Researcher: The target is a DUF1963 domain-containing protein from Novosphingobium chloroacetimidivorans: MAIDWQKLPERGSALPFNGDQVLLAVPNRLASGRTDPDFPYELHLARWDDDEGMWATNETDDETDGILWLAAAAPTFWAEIDLPY

The starting design is a 93-residue minibinder: GVVVRSLEPAEVAEQAADVLLSGSKRDVDEFARQLGEAMVRLGLSREDADRLAETIRAVAASGSPVRINRFLGRLEHIIRQQLKRLEAEAASQ

Folding the sequences together gives this model.
């Protein structure tokens, strides 16, 4: 029952899902260009928002008290979520 | 220097990532200044544009990749929202 991580398509390609909530892996990039070896990814539950062209997480942005948005290019992997029902 | 090449939100966020993660203070200052001026041209108030520029400098100075990466999403969204306002105003004229 390992998480089946799939690579997100390159820019301009259709997303492999229809706007359902998915699990995203967002690399924690360092100034060197490498991913942080201690915390290589932040994980987010998010959906693609066609109107905004960005990822809408289920988290609140402390700065705005609104949705914490992820940059369109920020995640590199995604996985389906099995709901408990 | 550094020049803001496009106001396409995803492209600005990509440029910001390069500048904020690996740019010199001078590059960061110039990026912040140019982006603030660009946002005023898009109708953002001078106060809000100055606040954005100061936020860019502060986030870059933090040296925190986590804070920088989270800011990139906020920046992209700010630009998209401002472009939407401009489009809506033009459509209502």
């Amino acid at each position: 029952m390992a998480i089946d991580w799939q690579k997100l398509p390159e820019r301009g390609s259709a997303l492999p899902f229809n706007g359902d909530q998915v699990l995203l892996a967002v690399p924690n990039r360092l100034a060197s260009g490498r991913t942080d070896p201690d915390f290589p990814y932040e994980l987010h539950l998010a959906r693609w928002d066609d109107d905004e062209g960005m990822w809408a997480t289920n988290e609140t942005d402390d700065e705005t008290d609104g949705i914490l948005w992820l940059a369109a290019a920020a995640p590199t992997f995604w996985a389906e979520i099995d709901l408990p029902y | 220097g550094v020049v803001v090449r496009s106001l396409e939100p995803a492209e600005v966020a990509e440029q910001a990532a390069d500048v904020l993660l690996s740019g010199s203070k001078r590059d960061v200052d110039e990026f912040a200044r140019q982006l603030g001026e660009a946002m005023v041209r898009l109708g953002l108030s001078r106060e809000d544009a100055d606040r954005l520029a100061e936020t860019i400098r502060a986030v870059a100075a933090s040296g925190s990749p986590v804070r920088i990466n989270r800011f990139l999403g906020r920046l992209e969204h700010i630009i998209r929202q401002q472009l939407k306002r401009l489009e809506a105003e033009a459509a209502s004229q």

How does it sit?

Modeller: Mostly on its fourth helix. The binder's Arg70, Arg74 and Lys84 form salt bridges with the target's Glu42, Asp61 and Glu52, while its Glu76, His77 and Arg80 gather around target Met54. From helix 1, Glu14 pairs with target Arg11 and Leu21 rests against target Arg29. Every structure and outcome here comes from prediction, not from an assay.

Researcher: Binder Pro65, in helix 4, grazes target Arg29 and Leu30. Describe the effect of Pro65Asp.

Modeller: Predicted affinity falls sharply, and the binder has no reliable placement. Proline's rigid, nonpolar ring may suit this spot better than a charge.

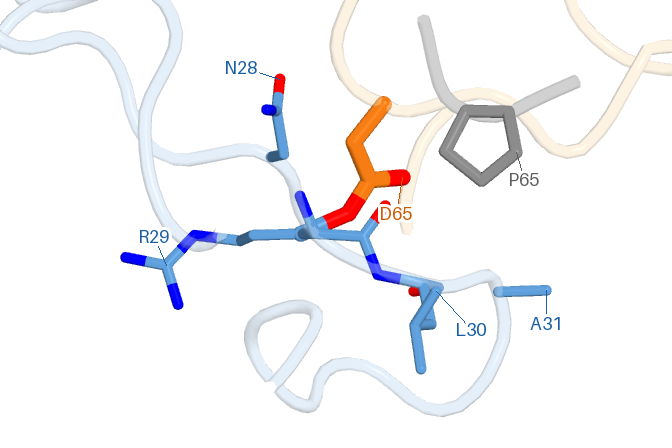
Pro65Asp near target Asn28, Arg29 and Leu30, with the old side chain gray, the new one orange and target residues blue. Only one of the repeated predictions is pictured each time, with dashes for its possible hydrogen bonds; some don't hold up in repeat predictions, and the text doesn't count them.

Researcher: Ala13 and Asp18, in the binder's first helix, make no lasting target contact. Does Ala13Leu/Asp18Glu make it stick better?

Modeller: No, predicted binding is far worse, and the docking becomes uncertain. Contacts don't explain this, and either change could be responsible.

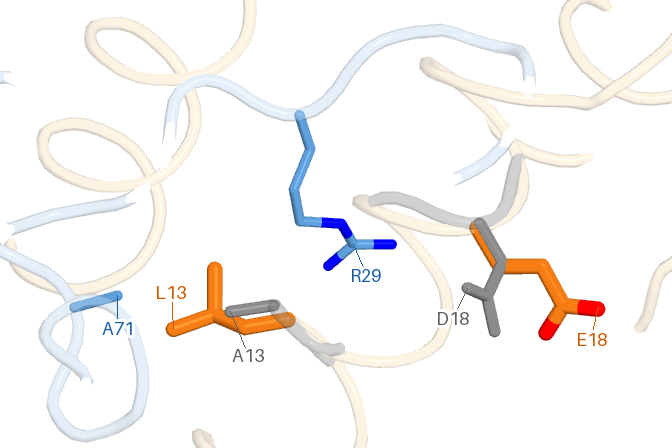
Ala13Leu/Asp18Glu laid onto the earlier design's pose, with target Arg29 and Ala71.

Researcher: Binder Asn69, in helix 4, lightly touches target Pro27 and Asn28. Does Asn69Glu compromise recognition?

Modeller: Yes, predicted recognition suffers badly, with no convincing complex. A longer, charged side chain may fit poorly against that stretch of the target.

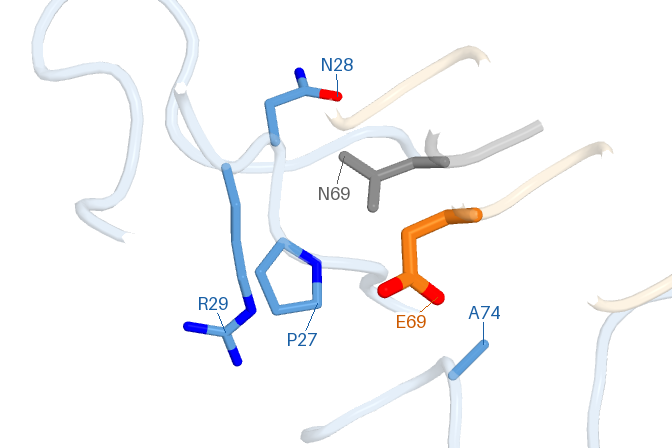
Asn69Glu with target Pro27, Asn28 and Arg29.

Researcher: Binder Ala17 has no steady contact, and Val66 brushes target Asn28 and Glu42. What happens with Ala17His/Val66Thr?

Modeller: Predicted affinity rises greatly, making this the working design. His17 just reaches target Arg29, and Thr66 packs against target Glu42. Binder Leu21 also gains target Leu30 and Ala31, and binder Asn69 gains target Val26. The pair seems to seat both helices more snugly, though neither change can be credited alone.

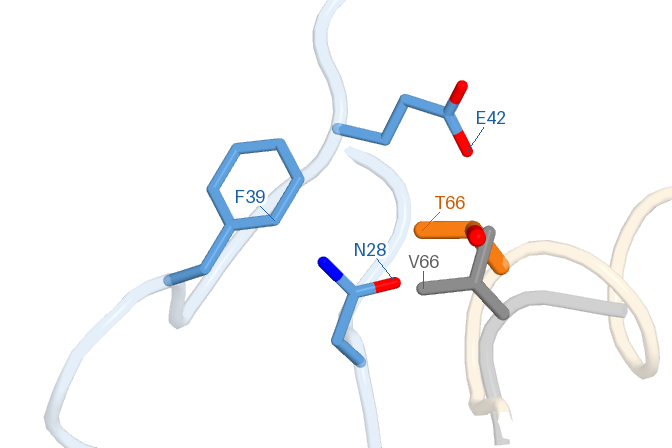
Val66Thr with target Asn28, Phe39 and Glu42.

Researcher: Binder Ala13 still has no steady contact. True or false: Ala13Leu alone binds less tightly than the working design.

Modeller: True, it is predicted to bind much less tightly. Leucine finds no stable contact either, so the cause may be indirect, perhaps crowding within the binder.

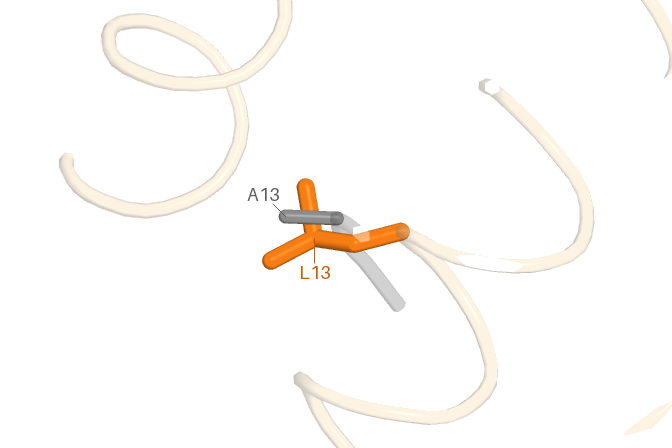
Ala13Leu, with no target residue close enough to draw.

Researcher: Binder Thr66 lies against target Glu42. Describe the effect of Thr66Ile.

Modeller: Predicted affinity holds about steady, and Thr66 stays. Isoleucine leans on target Phe39 instead. One contact apparently replaces another, suggesting that threonine's hydroxyl is dispensable.

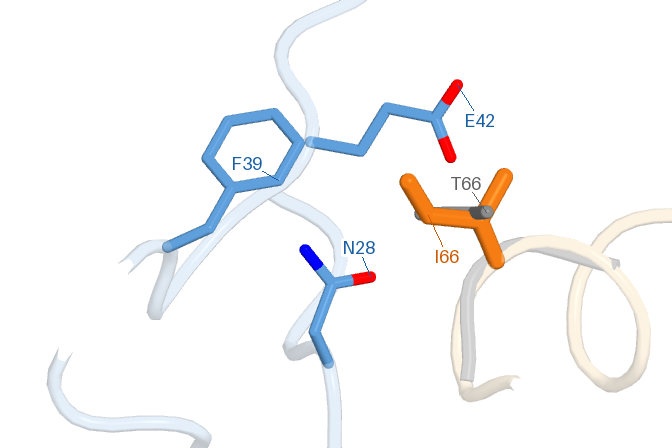
Thr66Ile with target Asn28, Phe39 and Glu42.

Researcher: Binder His17 skims target Arg29, while Arg74 pairs with target Asp61 and packs against Glu63 and Thr64. Does His17Gln/Arg74Ile improve binding?

Modeller: No, predicted binding is much worse. Gln17 still skims Arg29, but Ile74 only rests on Asp61, and binder Leu21 loses target Leu30 and Ala31. Removing a positive charge from an acidic loop is a plausible cause, though His17Gln may contribute.

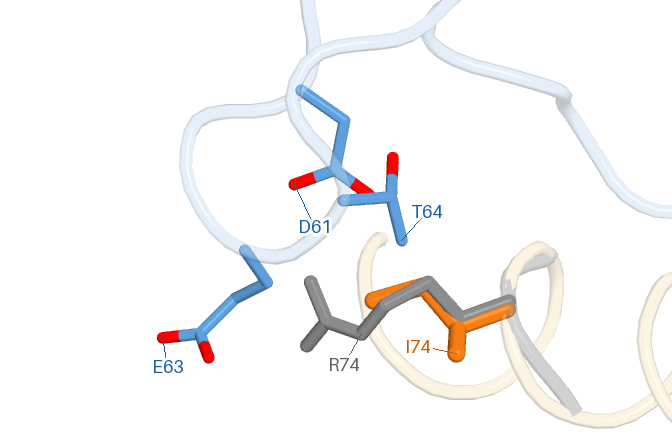
Arg74Ile with target Asp61, Glu63 and Thr64.

Researcher: Binder Glu11, in helix 1, grazes target Arg11, and Thr66 meets target Glu42. Does Glu11Trp/Thr66Leu compromise recognition?

Modeller: Yes, severely, in the prediction. Trp11 holds no contact, and Leu66 lies against target Asn28 and Phe39. Binder Pro65 loses target Asn28, and binder Asn69 loses target Val26. Leucine's shape may displace its neighbours, but the tryptophan could also be responsible.

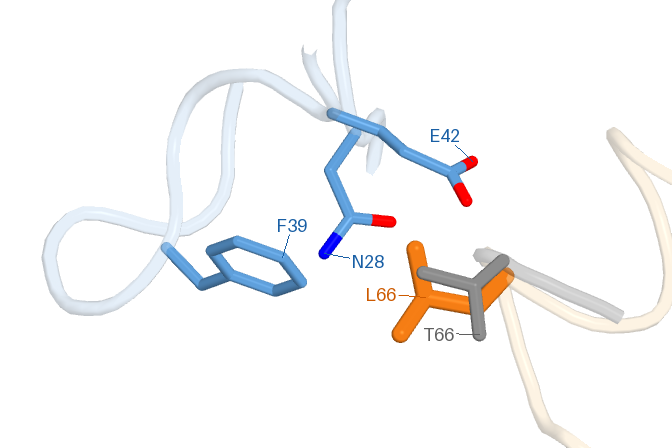
Thr66Leu with target Asn28, Phe39 and Glu42.

Researcher: Binder Leu21 covers target Arg29, Leu30 and Ala31. Binder Glu76 packs against target Met54 and Ala71 and hydrogen-bonds to Ala72's backbone. What happens with Leu21Gln/Glu76Gln?

Modeller: Predicted affinity drops steeply, leaving no dependable pose. Glutamine may weaken the nonpolar packing at 21, the backbone hydrogen bond at 76, or both.

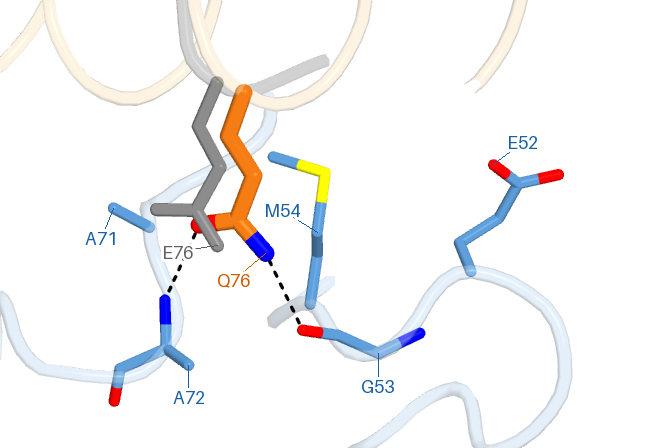
Glu76Gln with target Met54, Ala71 and Ala72.

Researcher: Binder Asn69 now packs against target Val26 and hydrogen-bonds to Asn28 and the backbone of Pro27. Binder Leu72, in helix 4, brushes target Ala71. True or false: Asn69Tyr/Leu72Ile binds less tightly.

Modeller: True, far less tightly by prediction, and the placement is unresolved. Tyrosine is probably too bulky to reproduce asparagine's close hydrogen bonds, although Leu72Ile may share the blame.

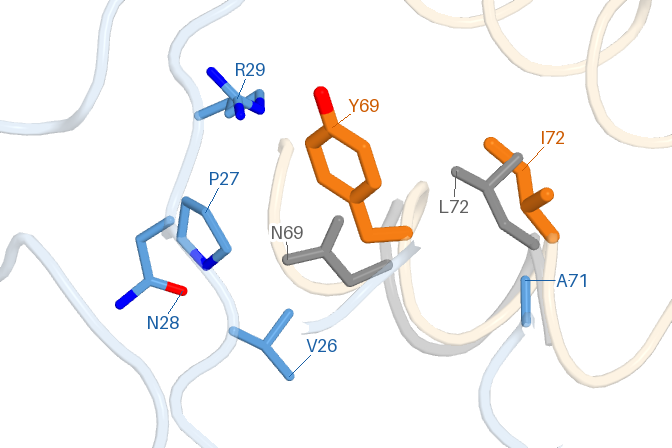
Asn69Tyr/Leu72Ile with target Val26, Pro27, Asn28 and Ala71.

Researcher: Glu8, in a binder loop, has no regular target contact. Describe the effect of Glu8Arg.

Modeller: Predicted affinity falls a long way. Arg8 also lacks a steady contact, yet binder Thr66 loses target Glu42, and binder His77 loses a hydrogen bond to target Glu52. Repulsion from target Arg11 is conceivable, but no direct contact accounts for it.

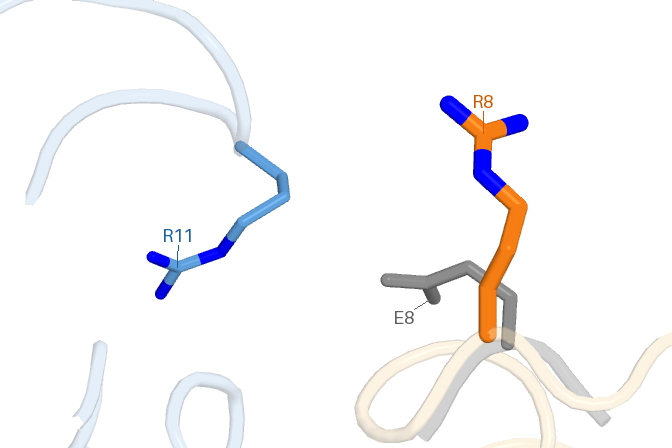
Glu8Arg with target Arg11.

Researcher: Binder Arg70 bridges to target Glu42 and Glu59 and lies on Leu68. Binder Arg74 holds the target's Asp61, Glu63 and Thr64. Does Arg70Lys/Arg74Tyr make it stick better?

Modeller: No, predicted binding is far weaker. Lys70 keeps only Leu68 and Tyr74 only Thr64. Binder Thr66 gains a hydrogen bond to target Glu42, but both arginines' salt bridges vanish, which likely matters more. Lysine retains the charge but lacks arginine's reach and broad tip.

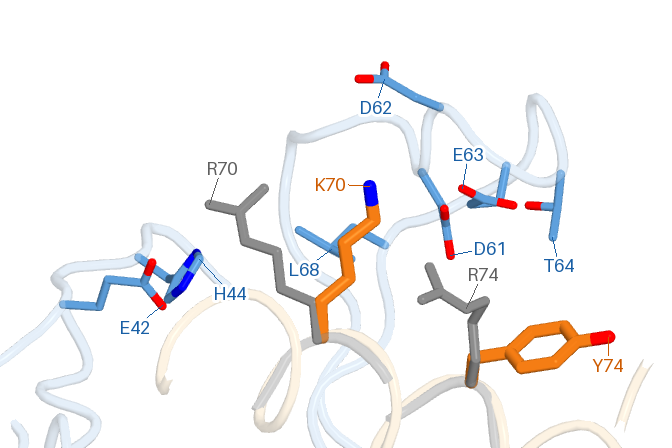
Arg70Lys/Arg74Tyr with target Glu42, Asp61, Thr64 and Leu68.

Researcher: Binder Arg80 rests on target Met54 and hydrogen-bonds to the backbone of target Glu52, a residue that binder Gln81 also bonds to. Does Arg80Leu/Gln81Ser compromise recognition?

Modeller: Yes, predicted recognition is heavily compromised, with no settled binding mode. Leucine's side chain cannot hydrogen-bond and serine is short, so the pair probably releases Glu52.

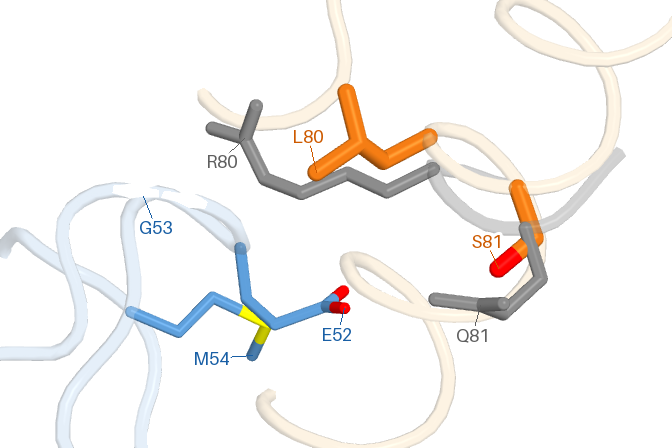
Arg80Leu/Gln81Ser with target Glu52, Gly53 and Met54.

Researcher: Binder Glu76 sits against target Met54 and Ala71, bonded to Ala72's backbone. What happens with Glu76Arg?

Modeller: Predicted affinity plunges, and no trustworthy pose emerges. Arginine is larger and donates hydrogen bonds, whereas this site seems to prefer a carboxylate that accepts them.

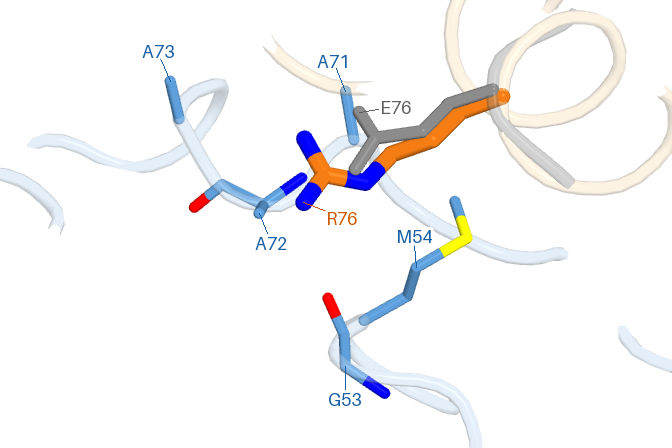
Glu76Arg laid onto the earlier design's pose, with target Met54, Ala71 and Ala72.

Researcher: Binder Asn69 contacts target Val26, Pro27 and Asn28. True or false: Asn69Gln binds less tightly.

Modeller: True, predicted binding is much looser, and the complex is ill-defined. Glutamine keeps the amide and adds just one carbon. With glutamate and tyrosine, this suggests that length is the constraint.

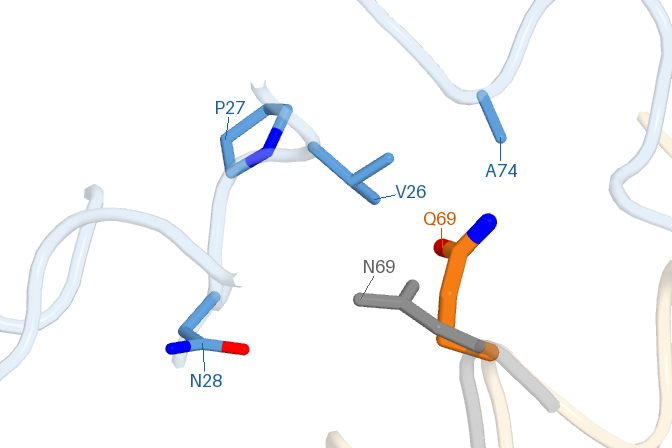
Asn69Gln with target Val26, Pro27 and Asn28.

Researcher: Binder Arg70 pairs with target Glu42 and Glu59 and touches Leu68. Describe the effect of Arg70Leu.

Modeller: Predicted affinity falls heavily, with no assured docking. Leucine might suit Leu68 but cannot pair with either glutamate, so those salt bridges appear central.

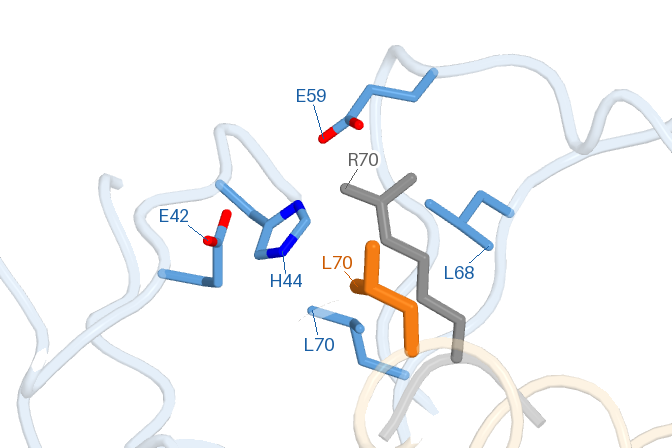
Arg70Leu with target Glu42, Glu59 and Leu68.

Researcher: Binder Leu72 only just meets target Ala71. Does Leu72Glu make it stick better?

Modeller: Yes, predicted binding improves, and the change is kept. Glu72 packs more fully against Ala71. No salt bridge appears, so perhaps its stem supplies the packing while its charged tip stays in water.

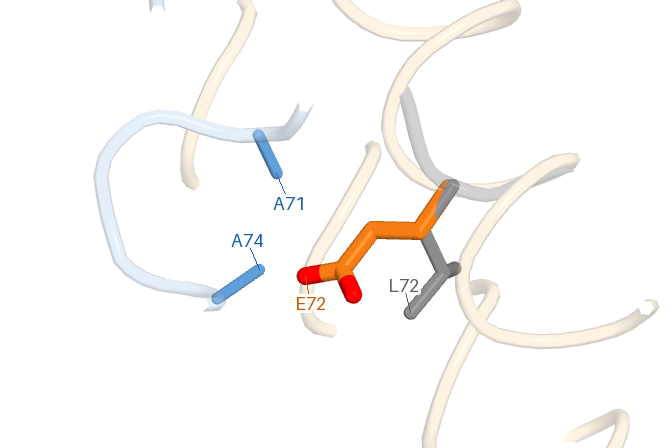
Leu72Glu with target Ala71 and Ala74.

Researcher: Which design is best overall?

Modeller: The one carrying Ala17His/Val66Thr/Leu72Glu, which has a confidently modelled interface and far better predicted binding than the start: GVVVRSLEPAEVAEQAHDVLLSGSKRDVDEFARQLGEAMVRLGLSREDADRLAETIRAVAASGSPTRINRFEGRLEHIIRQQLKRLEAEAASQ

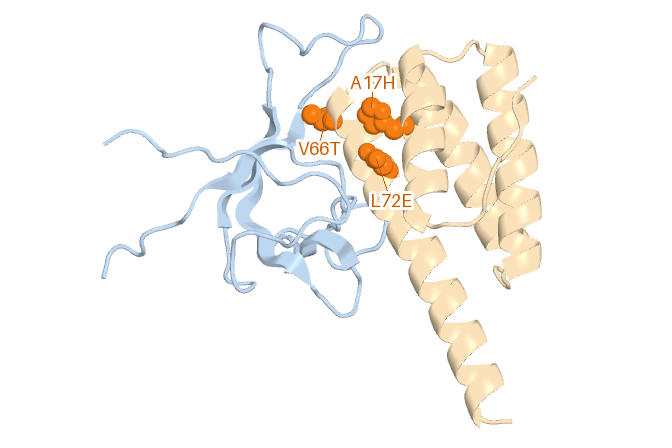
The final complex, target pale blue and binder pale orange, with side chains that differ from the start as orange spheres.

Researcher: What does this target want from a binder?

Modeller: The predictions favor a helix offering positive and hydrogen-bonding groups to its acidic surface: Arg70 for target Glu42 and Glu59, Arg74 for Asp61, and Arg80, Gln81 and Lys84 for Glu52. The evidence is most direct for Arg70, since the others change only in pairs or not at all.

They also favor close fits: Pro65 and the short amide of Asn69 along target Val26 to Arg29, threonine or isoleucine at binder 66, and Glu72 and Glu76 by target Ala71, with binder His77 against target Met54 and Trp69. On helix 1, the best design keeps Glu14 for target Arg11, nonpolar Leu21 for target Arg29 to Ala31, and His17.

They disfavor lengthening binder residue 69, giving up the arginines' salt bridges, and placing aspartate at 65 or arginine at 76. Even positions without steady contacts need care, since leucine at 13 and arginine at 8 each greatly weaken predicted binding.